# Shaping an antibody against a DUF4926 protein

The surface this binder covers is a patch of strands, flanking loops and a short helical turn, mixing aromatic and aliphatic side chains with several acidic ones. It belongs to a DUF4926 domain-containing protein from Oxalobacteraceae, and the sequence shown may be one domain of that protein.

Target sequence: MKFEQYDVVRLKGLHMQVRDHADEFNLRLPVAGDVATIVEVYSKPPGYVLECSDRTGITQWLIAFGPDDVELELVE

The binder is an antibody Fv, whose heavy and light chains start as: VH: QVQLQQSGAELVKPGASVKLSCKASGYTFTDYAINWVRQRPEQGLEWIGWINPGNNITQYNEKFKGKATLTTDTSSSTAYMQLSRLTSEDSAVYFCAREYDYGIFLYWGQGTLVTVSA VL: DIVMTQSPATLSVTPGDRVSLSCRASQSVGKSLHWYQQKSHESPRLLIKYTTYKASGIPSRFSGSGSGSDFTLSINSVEPEDVGVYYCQNYKDGIVTFGAGTKLELK

Predicted starting complex, target first:
């Protein structure tokens, strides 16, 4: 899995329990089909921090995903 | 709702050991690391270490190696920290905090006061 | 191995003041810089994650900015309830690092 910071990606699948992020930082939980930007890339352990914003730039959610938690594809 | 309930205050003599507890509820205990943080009177936050209950991997601040030992009991969803060879410098409030995302701490216990007095 | 340096150590203010609290990392941490507020006799409270992202319950007068190694927590009009200590914090490679804190107090 090889995406870089600030890549724009689409969530093709979710393989984790996102309800653990139902908290005061997220306006909604992620769903497949969401488009997000990679804010941070971690290597120990591996992971991506993704931010999804609406059409006006308001952050809907910001969540870290491990490599097996989510299936991503690059959006050009 | 995520809660971390810490054990009560401890009054101990120099040279003794103490074992503090942090009981977790409201989430799957094995999914998130528990971190421990010390705060001495009128001083800042000092990270002690974390333990991952899912695989028992630990990481310690070098300053606390040999002083603190972190363990868990998954059957009771409880994390423990043993502090050994206590001195007056170990008198502090000790917090547990659950990892949220890569070393971010949204959920904290209420703290346990340890007083080391002759 | 990262050192977080907060300044000033103490900031004495009058309600209504605009203040800025500085946090400097000894090496670049990208956006992985988080802010906590601790009021007297309380557990720390996460205010801001990843430099700029506030919880919904955090008053609008708080904001975070910066990237790389220089970060700022701003309070645009201080209220008496903001008295406390503010910590910046980073996570890298399994290691958690707190700054020493900035104490915000009333004159």
């Amino acid at each position: 899995m090889k995406f870089e910071q600030y890549d724009v990606v689409r969530l093709k699948g979710l393989h984790m329990q996102v309800r653990d992020h139902a908290d005061e930082f997220n306006l909604r939980l992620p769903v497949a089909g969401d488009v997000a930007t990679i804010v941070e890339v971690y290597s120990k352990p591996p992971g991506y921090v993704l931010e999804c914003s609406d059409r006006t730039g308001i952050t809907q959610w910001l969540i870290a995903f491990g490599p097996d938690d989510v299936e991503l594809e690059l959006v050009e | 709702q995520v809660q971390l309930q810490q054990s009560g205050a401890e009054l101990v003599k120099p040279g003794a050991s103490v074992k503090l507890s942090c009981k977790a509820s409201g989430y799957t205990f094995t999914d998130y690391a528990i971190n421990w943080v010390r705060q001495r009177p009128e001083q800042g936050l000092e990270w002690i270490g974390w333990i991952n209950p899912g695989n028992n991997i630990t990481q310690y601040n070098e300053k606390f190696k040999g002083k603190a030992t972190l363990t868990t009991d998954t059957s009771s969803s409880t994390a423990y920290m043993q502090l050994s060879r206590l001195t007056s410098e170990d008198s502090a409030v000790y917090f547990c905090a659950r990892e949220y995302d890569y070393g971010i701490f949204l959920y904290w216990g209420q703290g346990t006061l340890v007083t080391v007095s002759a | 191995d990262i050192v977080m340096t907060q300044s000033p150590a103490t900031l004495s203010v009058t309600p209504g003041d605009r203040v800025s609290l500085s946090c400097r990392a000894s090496q670049s941490v990208g956006k992985s810089l988080h802010w906590y507020q601790q009021k007297s006799h309380e557990s720390p409270r996460l205010l801001i994650k990843y430099t700029t992202y506030k919880a919904s319950g955090i008053p609008s007068r708080f904001s975070g900015s910066g990237s790389g190694s220089d970060f700022t927590l701003s309070i645009n009009s201080v209220e008496p309830e903001d008295v406390g200590v503010y910590y910046c914090q980073n996570y890298k490679d399994g290691i958690v690092t707190f700054g020493a804190g900035t104490k915000l107090e009333l004159k």

All structures and binding effects described here come from computer prediction, with no laboratory measurement behind them. Numbering runs sequentially along each chain rather than following an antibody scheme. Binder residues are marked heavy or light, and all others are the target's. Each candidate is made from, and compared with, the template, meaning the best design so far.

## The CDR3 loops and nearby light chain contacts

What happens when light G94Y gives CDR3 an aromatic ring? The mutation is predicted to improve binding, and it enters the template. Light Gly94 only grazes target Lys44, whereas tyrosine rests against both Lys44 and Pro45. Proline rings and the hydrocarbon stem of lysine make good partners for an aromatic face, which probably explains the gain.

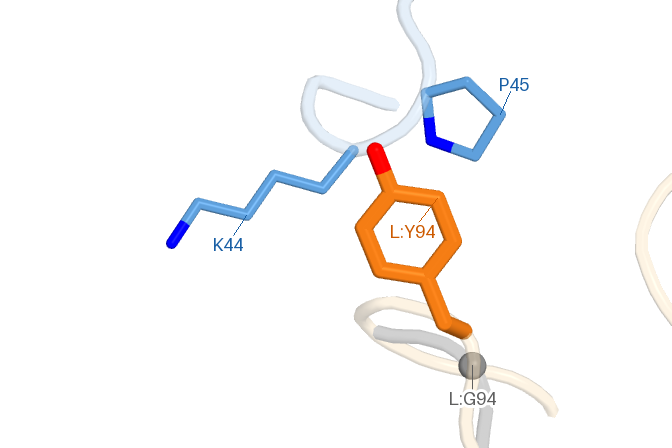
Light G94Y beside target Lys44 and Pro45, with the old side chain gray, the new one orange and target residues blue, as in all close-ups. Here and below, any dashes link polar atoms that lie close in one sampled model; the discussion ignores those that don't recur across predictions.

How does heavy Y32H + D101R + Y102F fare? This candidate is predicted to boost binding and becomes the template. Heavy Arg101 trades the aspartate's hydrogen bond to target His21 for a salt bridge with Asp69 and a bond to the Ala64 backbone. Heavy Phe102 still lies against Tyr42, Pro45, Gly47 and Ala64, though the tyrosine's bond to the Pro46 backbone is gone. Heavy His32 gives up a hydrogen bond to Asp20. The new charge pair is a plausible cause, but it is not tested alone.

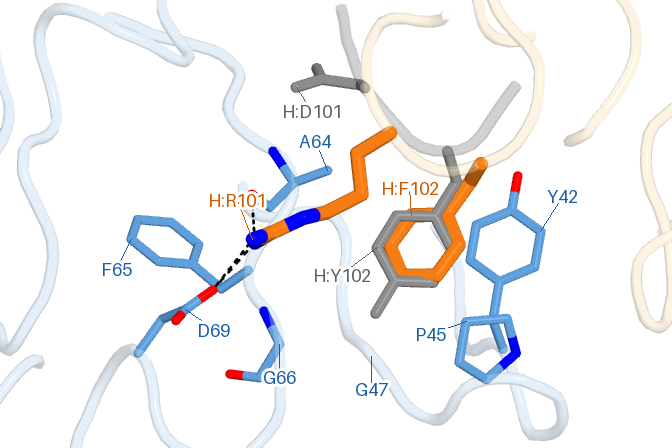
Heavy Y102F and D101R near target Tyr42, Pro45, Ala64 and Asp69.

What does light Y50A + Y91I + D93W do? It is predicted to impair binding severely, so the template stays. In the template, light Tyr50 covers target Tyr42, Val49 and Leu62, light Tyr91 also meets Tyr42, and light Asp93 lies against Lys44. The candidate cannot be placed reliably on the target, so its contacts are unknown. Removing both rings around Tyr42 may be the problem.

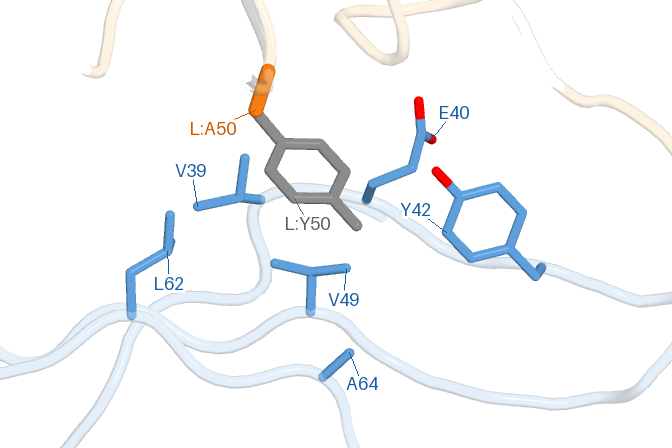
Light Y50A, laid onto the template's pose, near target Tyr42, Val49 and Leu62.

And heavy F102L + light S56H? The pair is predicted to diminish binding and is dropped. Heavy Leu102 keeps target Tyr42, Pro45 and Ala64 but loses Gly47, perhaps because a branched side chain fits there less closely than a flat ring. Light His56 reaches Phe25 and Leu27 and bonds to Glu24 through the backbone, replacing serine's contacts with that residue. Either mutation could be responsible.

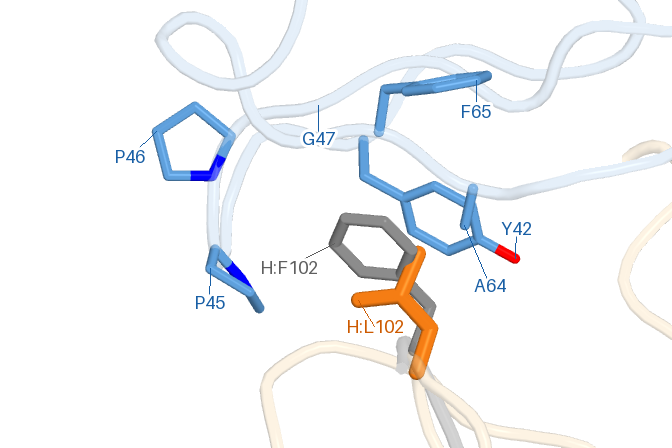
Heavy F102L near target Tyr42, Pro45, Gly47 and Ala64.

What comes of light K49W + Y50W? Binding is predicted to diminish sharply, and neither mutation is kept. No dependable pose emerges. In the template, light Lys49, a framework residue, forms a salt bridge with target Asp23 and touches Leu62, as does light Tyr50. Adjacent tryptophans remove that charge and may be too bulky for the space.

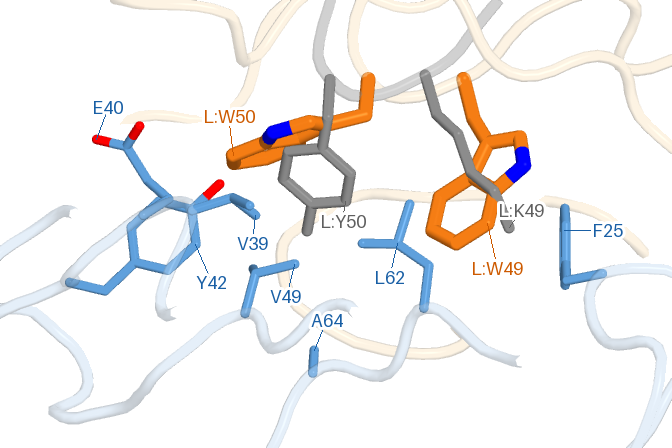
Light Y50W and K49W near target Phe25, Tyr42, Val49 and Leu62.

## The CDR1 loops and the middle of the site

How does the interface respond to heavy D31S + I104L? The candidate is predicted to improve binding and takes over as the template. Heavy Asp31 sits close to target Asp20, negative charge against negative charge, while the neutral serine just brushes Asp20 and His21. Heavy position 104 has no lasting target contact with either side chain. Relief of repulsion is the likelier explanation, though an indirect effect of the leucine remains possible.

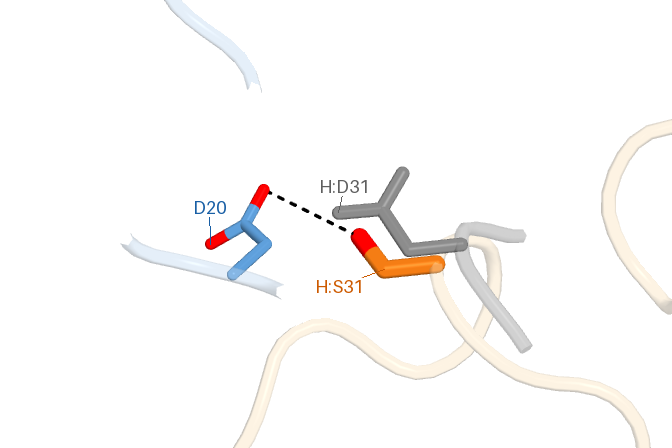
Heavy D31S beside target Asp20.

What about heavy F102K + light K31N? These mutations are predicted to impair binding greatly and are set aside. Heavy Lys102 still touches target Tyr42 and bonds to the Pro45 backbone, but it loses the ring's packing with Pro45, Gly47 and Ala64. Light Asn31 swaps packing on Val39 for hydrogen bonds to its backbone and to Tyr6. Polar bonds may be poor compensation on these largely nonpolar surfaces.

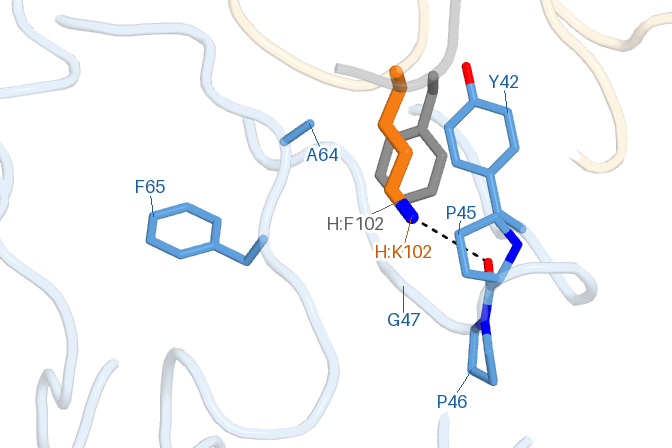
Heavy F102K near target Tyr42, Pro45, Gly47 and Ala64.

Where does heavy Y100E + light K31R lead? It is predicted to boost binding, and both mutations join the template. Light Arg31 keeps the backbone bond to target Glu40 and lies against Tyr6 instead of Val39, a natural pairing of a flat cationic group with an aromatic ring. Heavy Glu100 surrenders the tyrosine's backbone bonds and packing at His21 and Ala64. Elsewhere, heavy Leu106 gains Asp23 and light Tyr50 gains Val39. With so much lost at heavy position 100, the contacts do not fully explain the result.

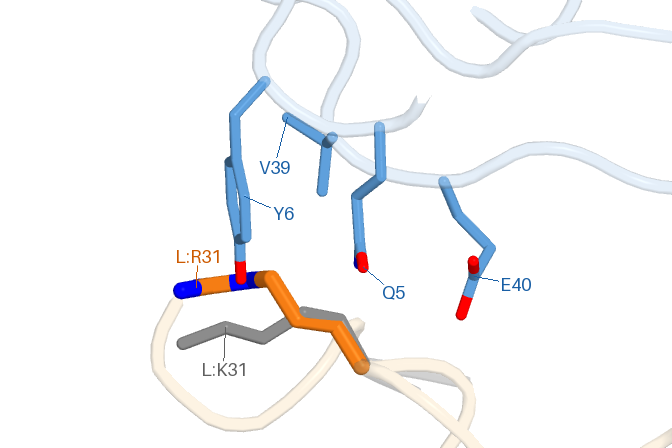
Light K31R near target Gln5, Tyr6, Val39 and Glu40.

What follows from light K49T + Y91S? A large drop in binding is predicted, leaving the template unchanged. Light Thr49 retains target Phe25 but no longer reaches Leu62, and light Ser91 scarcely meets Tyr42, where the tyrosine packs. Both substitutions shorten a side chain and probably leave hydrophobic surface poorly covered.

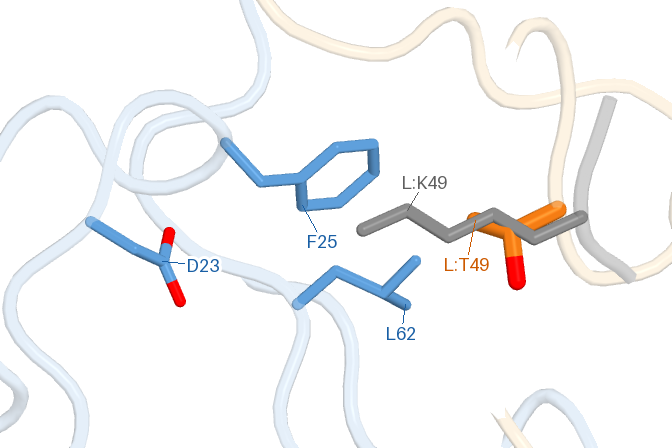
Light K49T near target Asp23, Phe25 and Leu62.

How does light V29A + G30L + Y50F compare? The trio is predicted to diminish binding strongly and is discarded. Light Ala29 loses valine's faint contact with target Glu40, while light Leu30 presses against Glu40 and Tyr42, where glycine leaves room. Light Phe50 holds Val49 and Leu62 but lets go of Val39 and Tyr42. The light Arg31 contact with Tyr6 and the light Ser32 backbone bond to Glu40 also vanish, suggesting a displaced CDR1 loop.

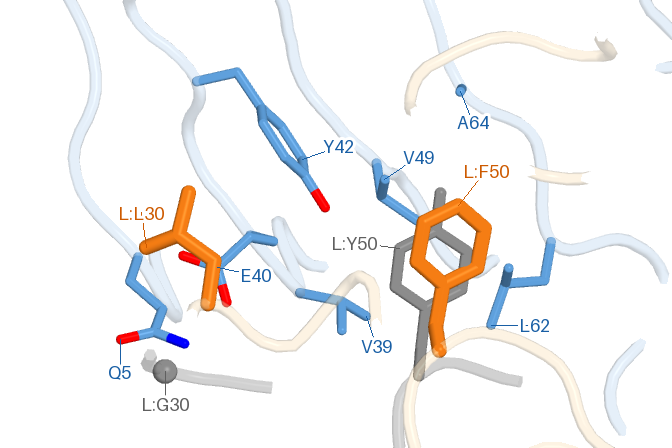
Light Y50F and G30L near target Val39, Glu40, Tyr42, Val49 and Leu62.

What is the effect of light R31W + Y94Q? It is predicted to impair binding, so the template stands. Light Trp31 hydrogen-bonds to target Tyr6 and adds packing on Val39, but lacks arginine's charge near Glu40. Light Gln94 keeps Pro45 while losing both packing and a backbone bond with Lys44. That loss fits the earlier predicted benefit of light Tyr94, although the tryptophan may share the blame.

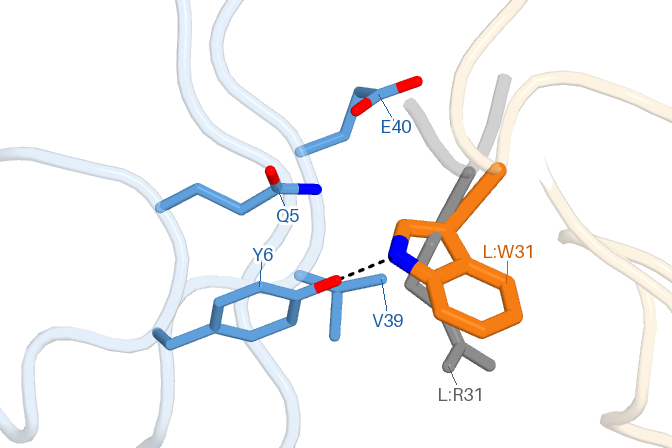
Light R31W near target Gln5, Tyr6, Val39 and Glu40.

## Heavy CDR3 and the rim

What changes with heavy F102W + light D93Y? The combination is predicted to diminish binding and goes no further. Heavy Trp102 keeps the phenylalanine's partners, adds target Phe65 and bonds to the Pro45 backbone. Light Tyr93 touches Lys44 as aspartate does, but without the complementary charge. Light Tyr94 loses its backbone bond to Lys44, and light Lys49 loses Leu62. The larger rings may gain local contact at their neighbours' expense.

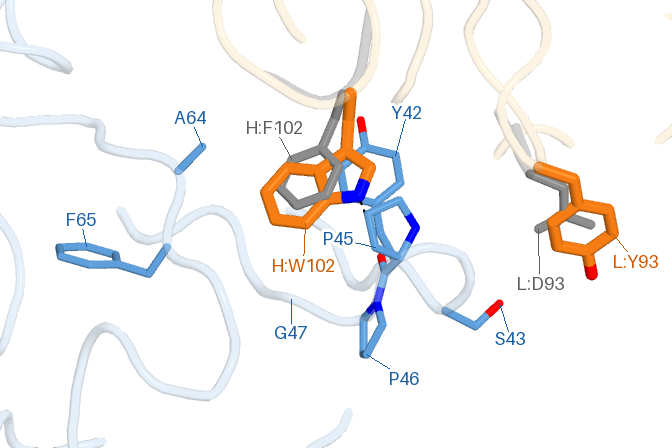
Heavy F102W and light D93Y near target Tyr42, Ser43, Pro45 and Phe65.

How does heavy S31Y + R101E + light S56F turn out? It is predicted to impair binding, and the template is retained. Heavy Glu101 still touches target Ala64 but loses its backbone bond there, the Phe65 contact and the Asp69 salt bridge. Heavy Tyr31 loses serine's contact with Asp20. Light Phe56 spreads from Glu24 across Phe25, Asn26 and Leu27. Reversing the charge that pairs with Asp69 seems the most likely cost.

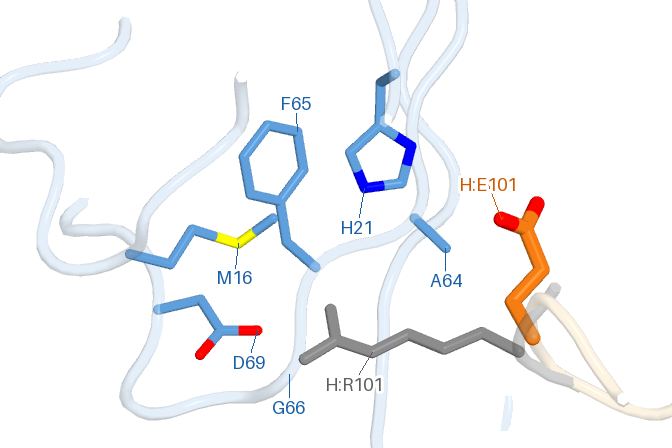
Heavy R101E near target His21, Ala64, Phe65 and Asp69.

And heavy F102L + light G30H? This pair is predicted to diminish binding substantially and is not carried forward. Heavy Leu102 misses target Pro46 and Gly47, which phenylalanine covers. Light His30 leans on Glu40, barely reached by glycine, while light Ser32 loses its backbone bond to Glu40 and its packing on Tyr42. The same bond disappears with light Leu30, so bulk here may disturb the loop.

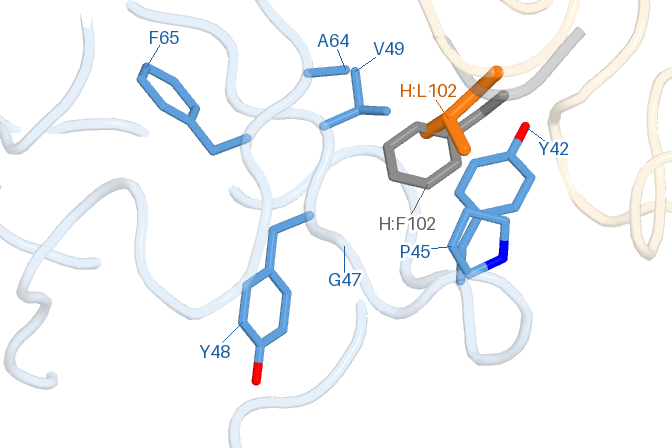
Heavy F102L near target Tyr42, Pro45, Gly47, Val49 and Ala64.

## The CDR2 loops and outer contacts

What does heavy I57Q + light K54L bring? It is predicted to improve binding and becomes the template. Heavy position 57 makes no consistent target contact before or after, and light position 54 only skims target Phe25 as either lysine or leucine. Light Tyr50 even loses Val39. The contacts offer no explanation for this gain.

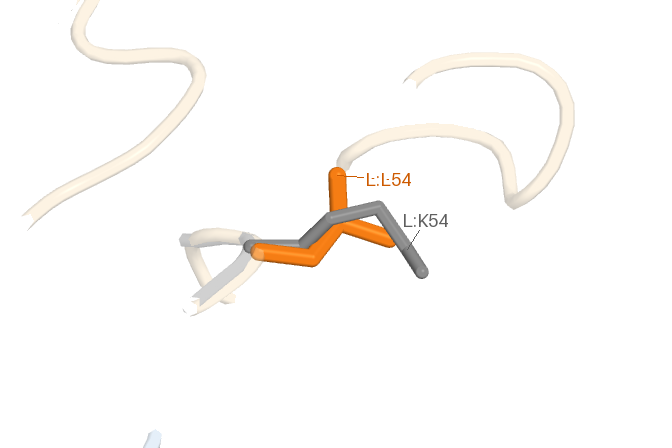
Light K54L, with no target residue near enough to be drawn.

What happens with heavy Y107V + light Y53R? Binding is predicted to be greatly impaired, and both mutations are rejected. Light Tyr53 lies against target Phe25, Val39, Glu51 and Leu62 and hydrogen-bonds to Glu51. Arginine keeps Phe25 and makes a salt bridge with Glu51, but abandons Val39 and Leu62. Heavy Val107 loses a marginal contact with Asp23. The charge pair probably cannot replace the ring's nonpolar coverage, though the valine could also matter.

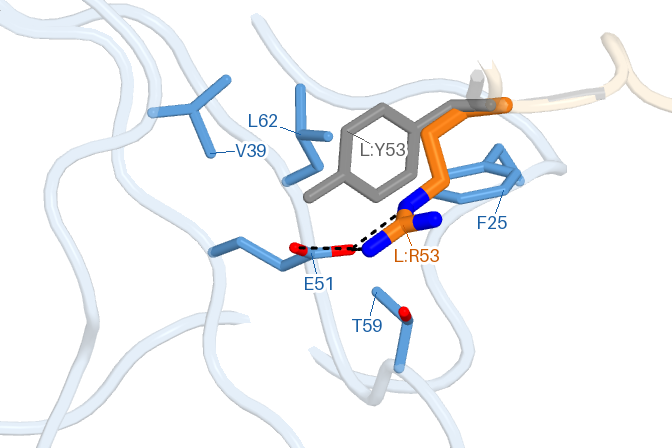
Light Y53R near target Phe25, Val39, Glu51 and Leu62.

How about heavy F105L + light G30S? Binding is predicted to stay essentially unchanged, and so the template remains. Heavy position 105 has no regular target contact either way. Light Ser30 forms hydrogen bonds with target Gln5 and Glu40, which glycine hardly touches, but light Ser32 loses packing on Glu40 and light Tyr50 on Tyr42. Gains and losses may cancel.

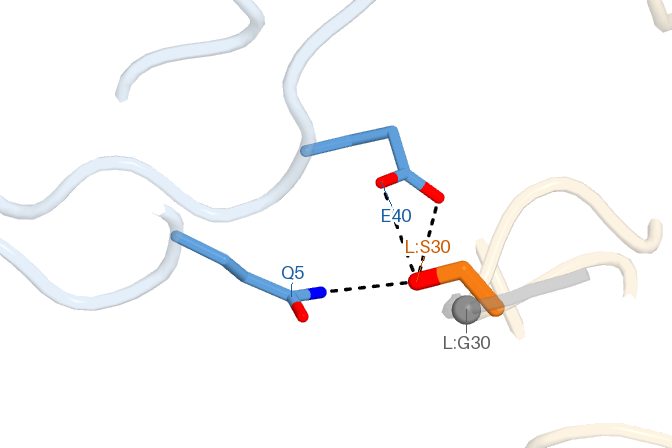
Light G30S beside target Gln5 and Glu40.

What results from heavy R98G + light R31Y? The candidate is predicted to diminish binding steeply and is left behind. Light Tyr31 hydrogen-bonds to target Tyr6 and adds Gln5, but loses arginine's contact with Val39. Heavy Arg98 only grazes Asp20, and glycine loses even that. Both mutations remove positive charge near an acidic surface, and glycine may also loosen the base of heavy CDR3.

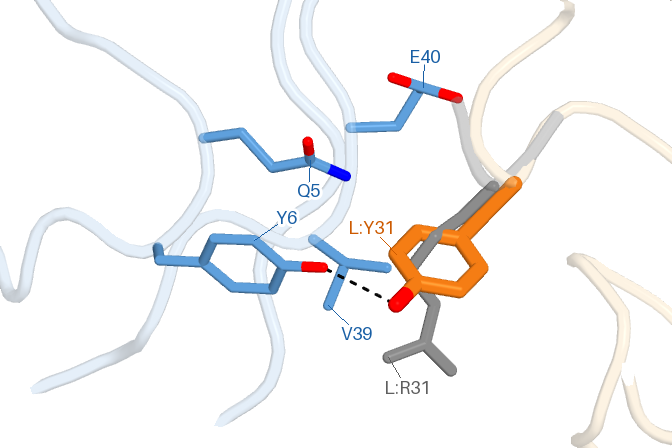
Light R31Y near target Gln5, Tyr6, Val39 and Glu40.

## The whole interface

The best design carries heavy D31S + Y32H + I57Q + Y100E + D101R + Y102F + I104L and light K31R + K54L + G94Y. It has a confidently modelled interface and is predicted to bind far better than the starting antibody.

Its sequence is: VH: QVQLQQSGAELVKPGASVKLSCKASGYTFTSHAINWVRQRPEQGLEWIGWINPGNNQTQYNEKFKGKATLTTDTSSSTAYMQLSRLTSEDSAVYFCAREERFGLFLYWGQGTLVTVSA VL: DIVMTQSPATLSVTPGDRVSLSCRASQSVGRSLHWYQQKSHESPRLLIKYTTYLASGIPSRFSGSGSGSDFTLSINSVEPEDVGVYYCQNYKDYIVTFGAGTKLELK

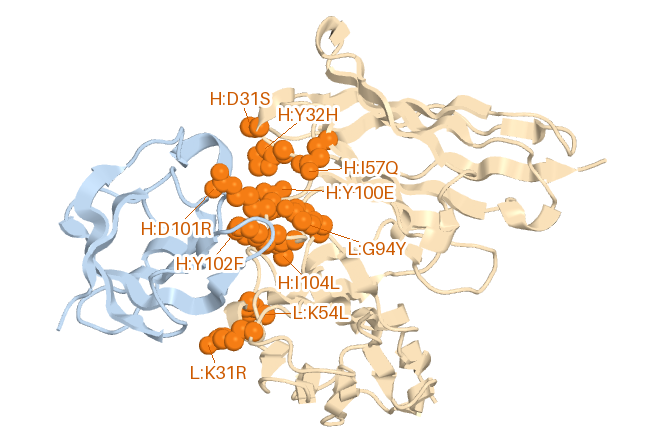
The final complex, with the target pale blue, the binder pale orange and side chains that differ from the start as orange spheres.

The predictions favor aromatic cover over the target's nonpolar surface. Heavy Phe102 lies on Tyr42, Pro45, Pro46, Gly47 and Ala64. Light Tyr50 and light Tyr91 also meet Tyr42, light Tyr53 spans Phe25, Val39 and Leu62 while bonding to Glu51, and light Tyr94 covers Lys44 and Pro45. The long side chain of light Lys49 adds cover on Phe25 and Leu62.

Around this core, they favor heavy Arg101 opposite target Asp69, light Arg31 against Tyr6 near Glu40, and a small neutral residue at heavy position 31 beside Asp20. Glycine or serine suits light position 30, where both preserve the backbone bond from light Ser32 to Glu40.

They disfavor shrinking the central rings, enlarging them to tryptophan, crowding light CDR1, placing acids opposite target Asp20 or Asp69, and trading nonpolar packing for polar bonds. Only light G94Y is tested alone, so the other preferences are inferences from mutations made together.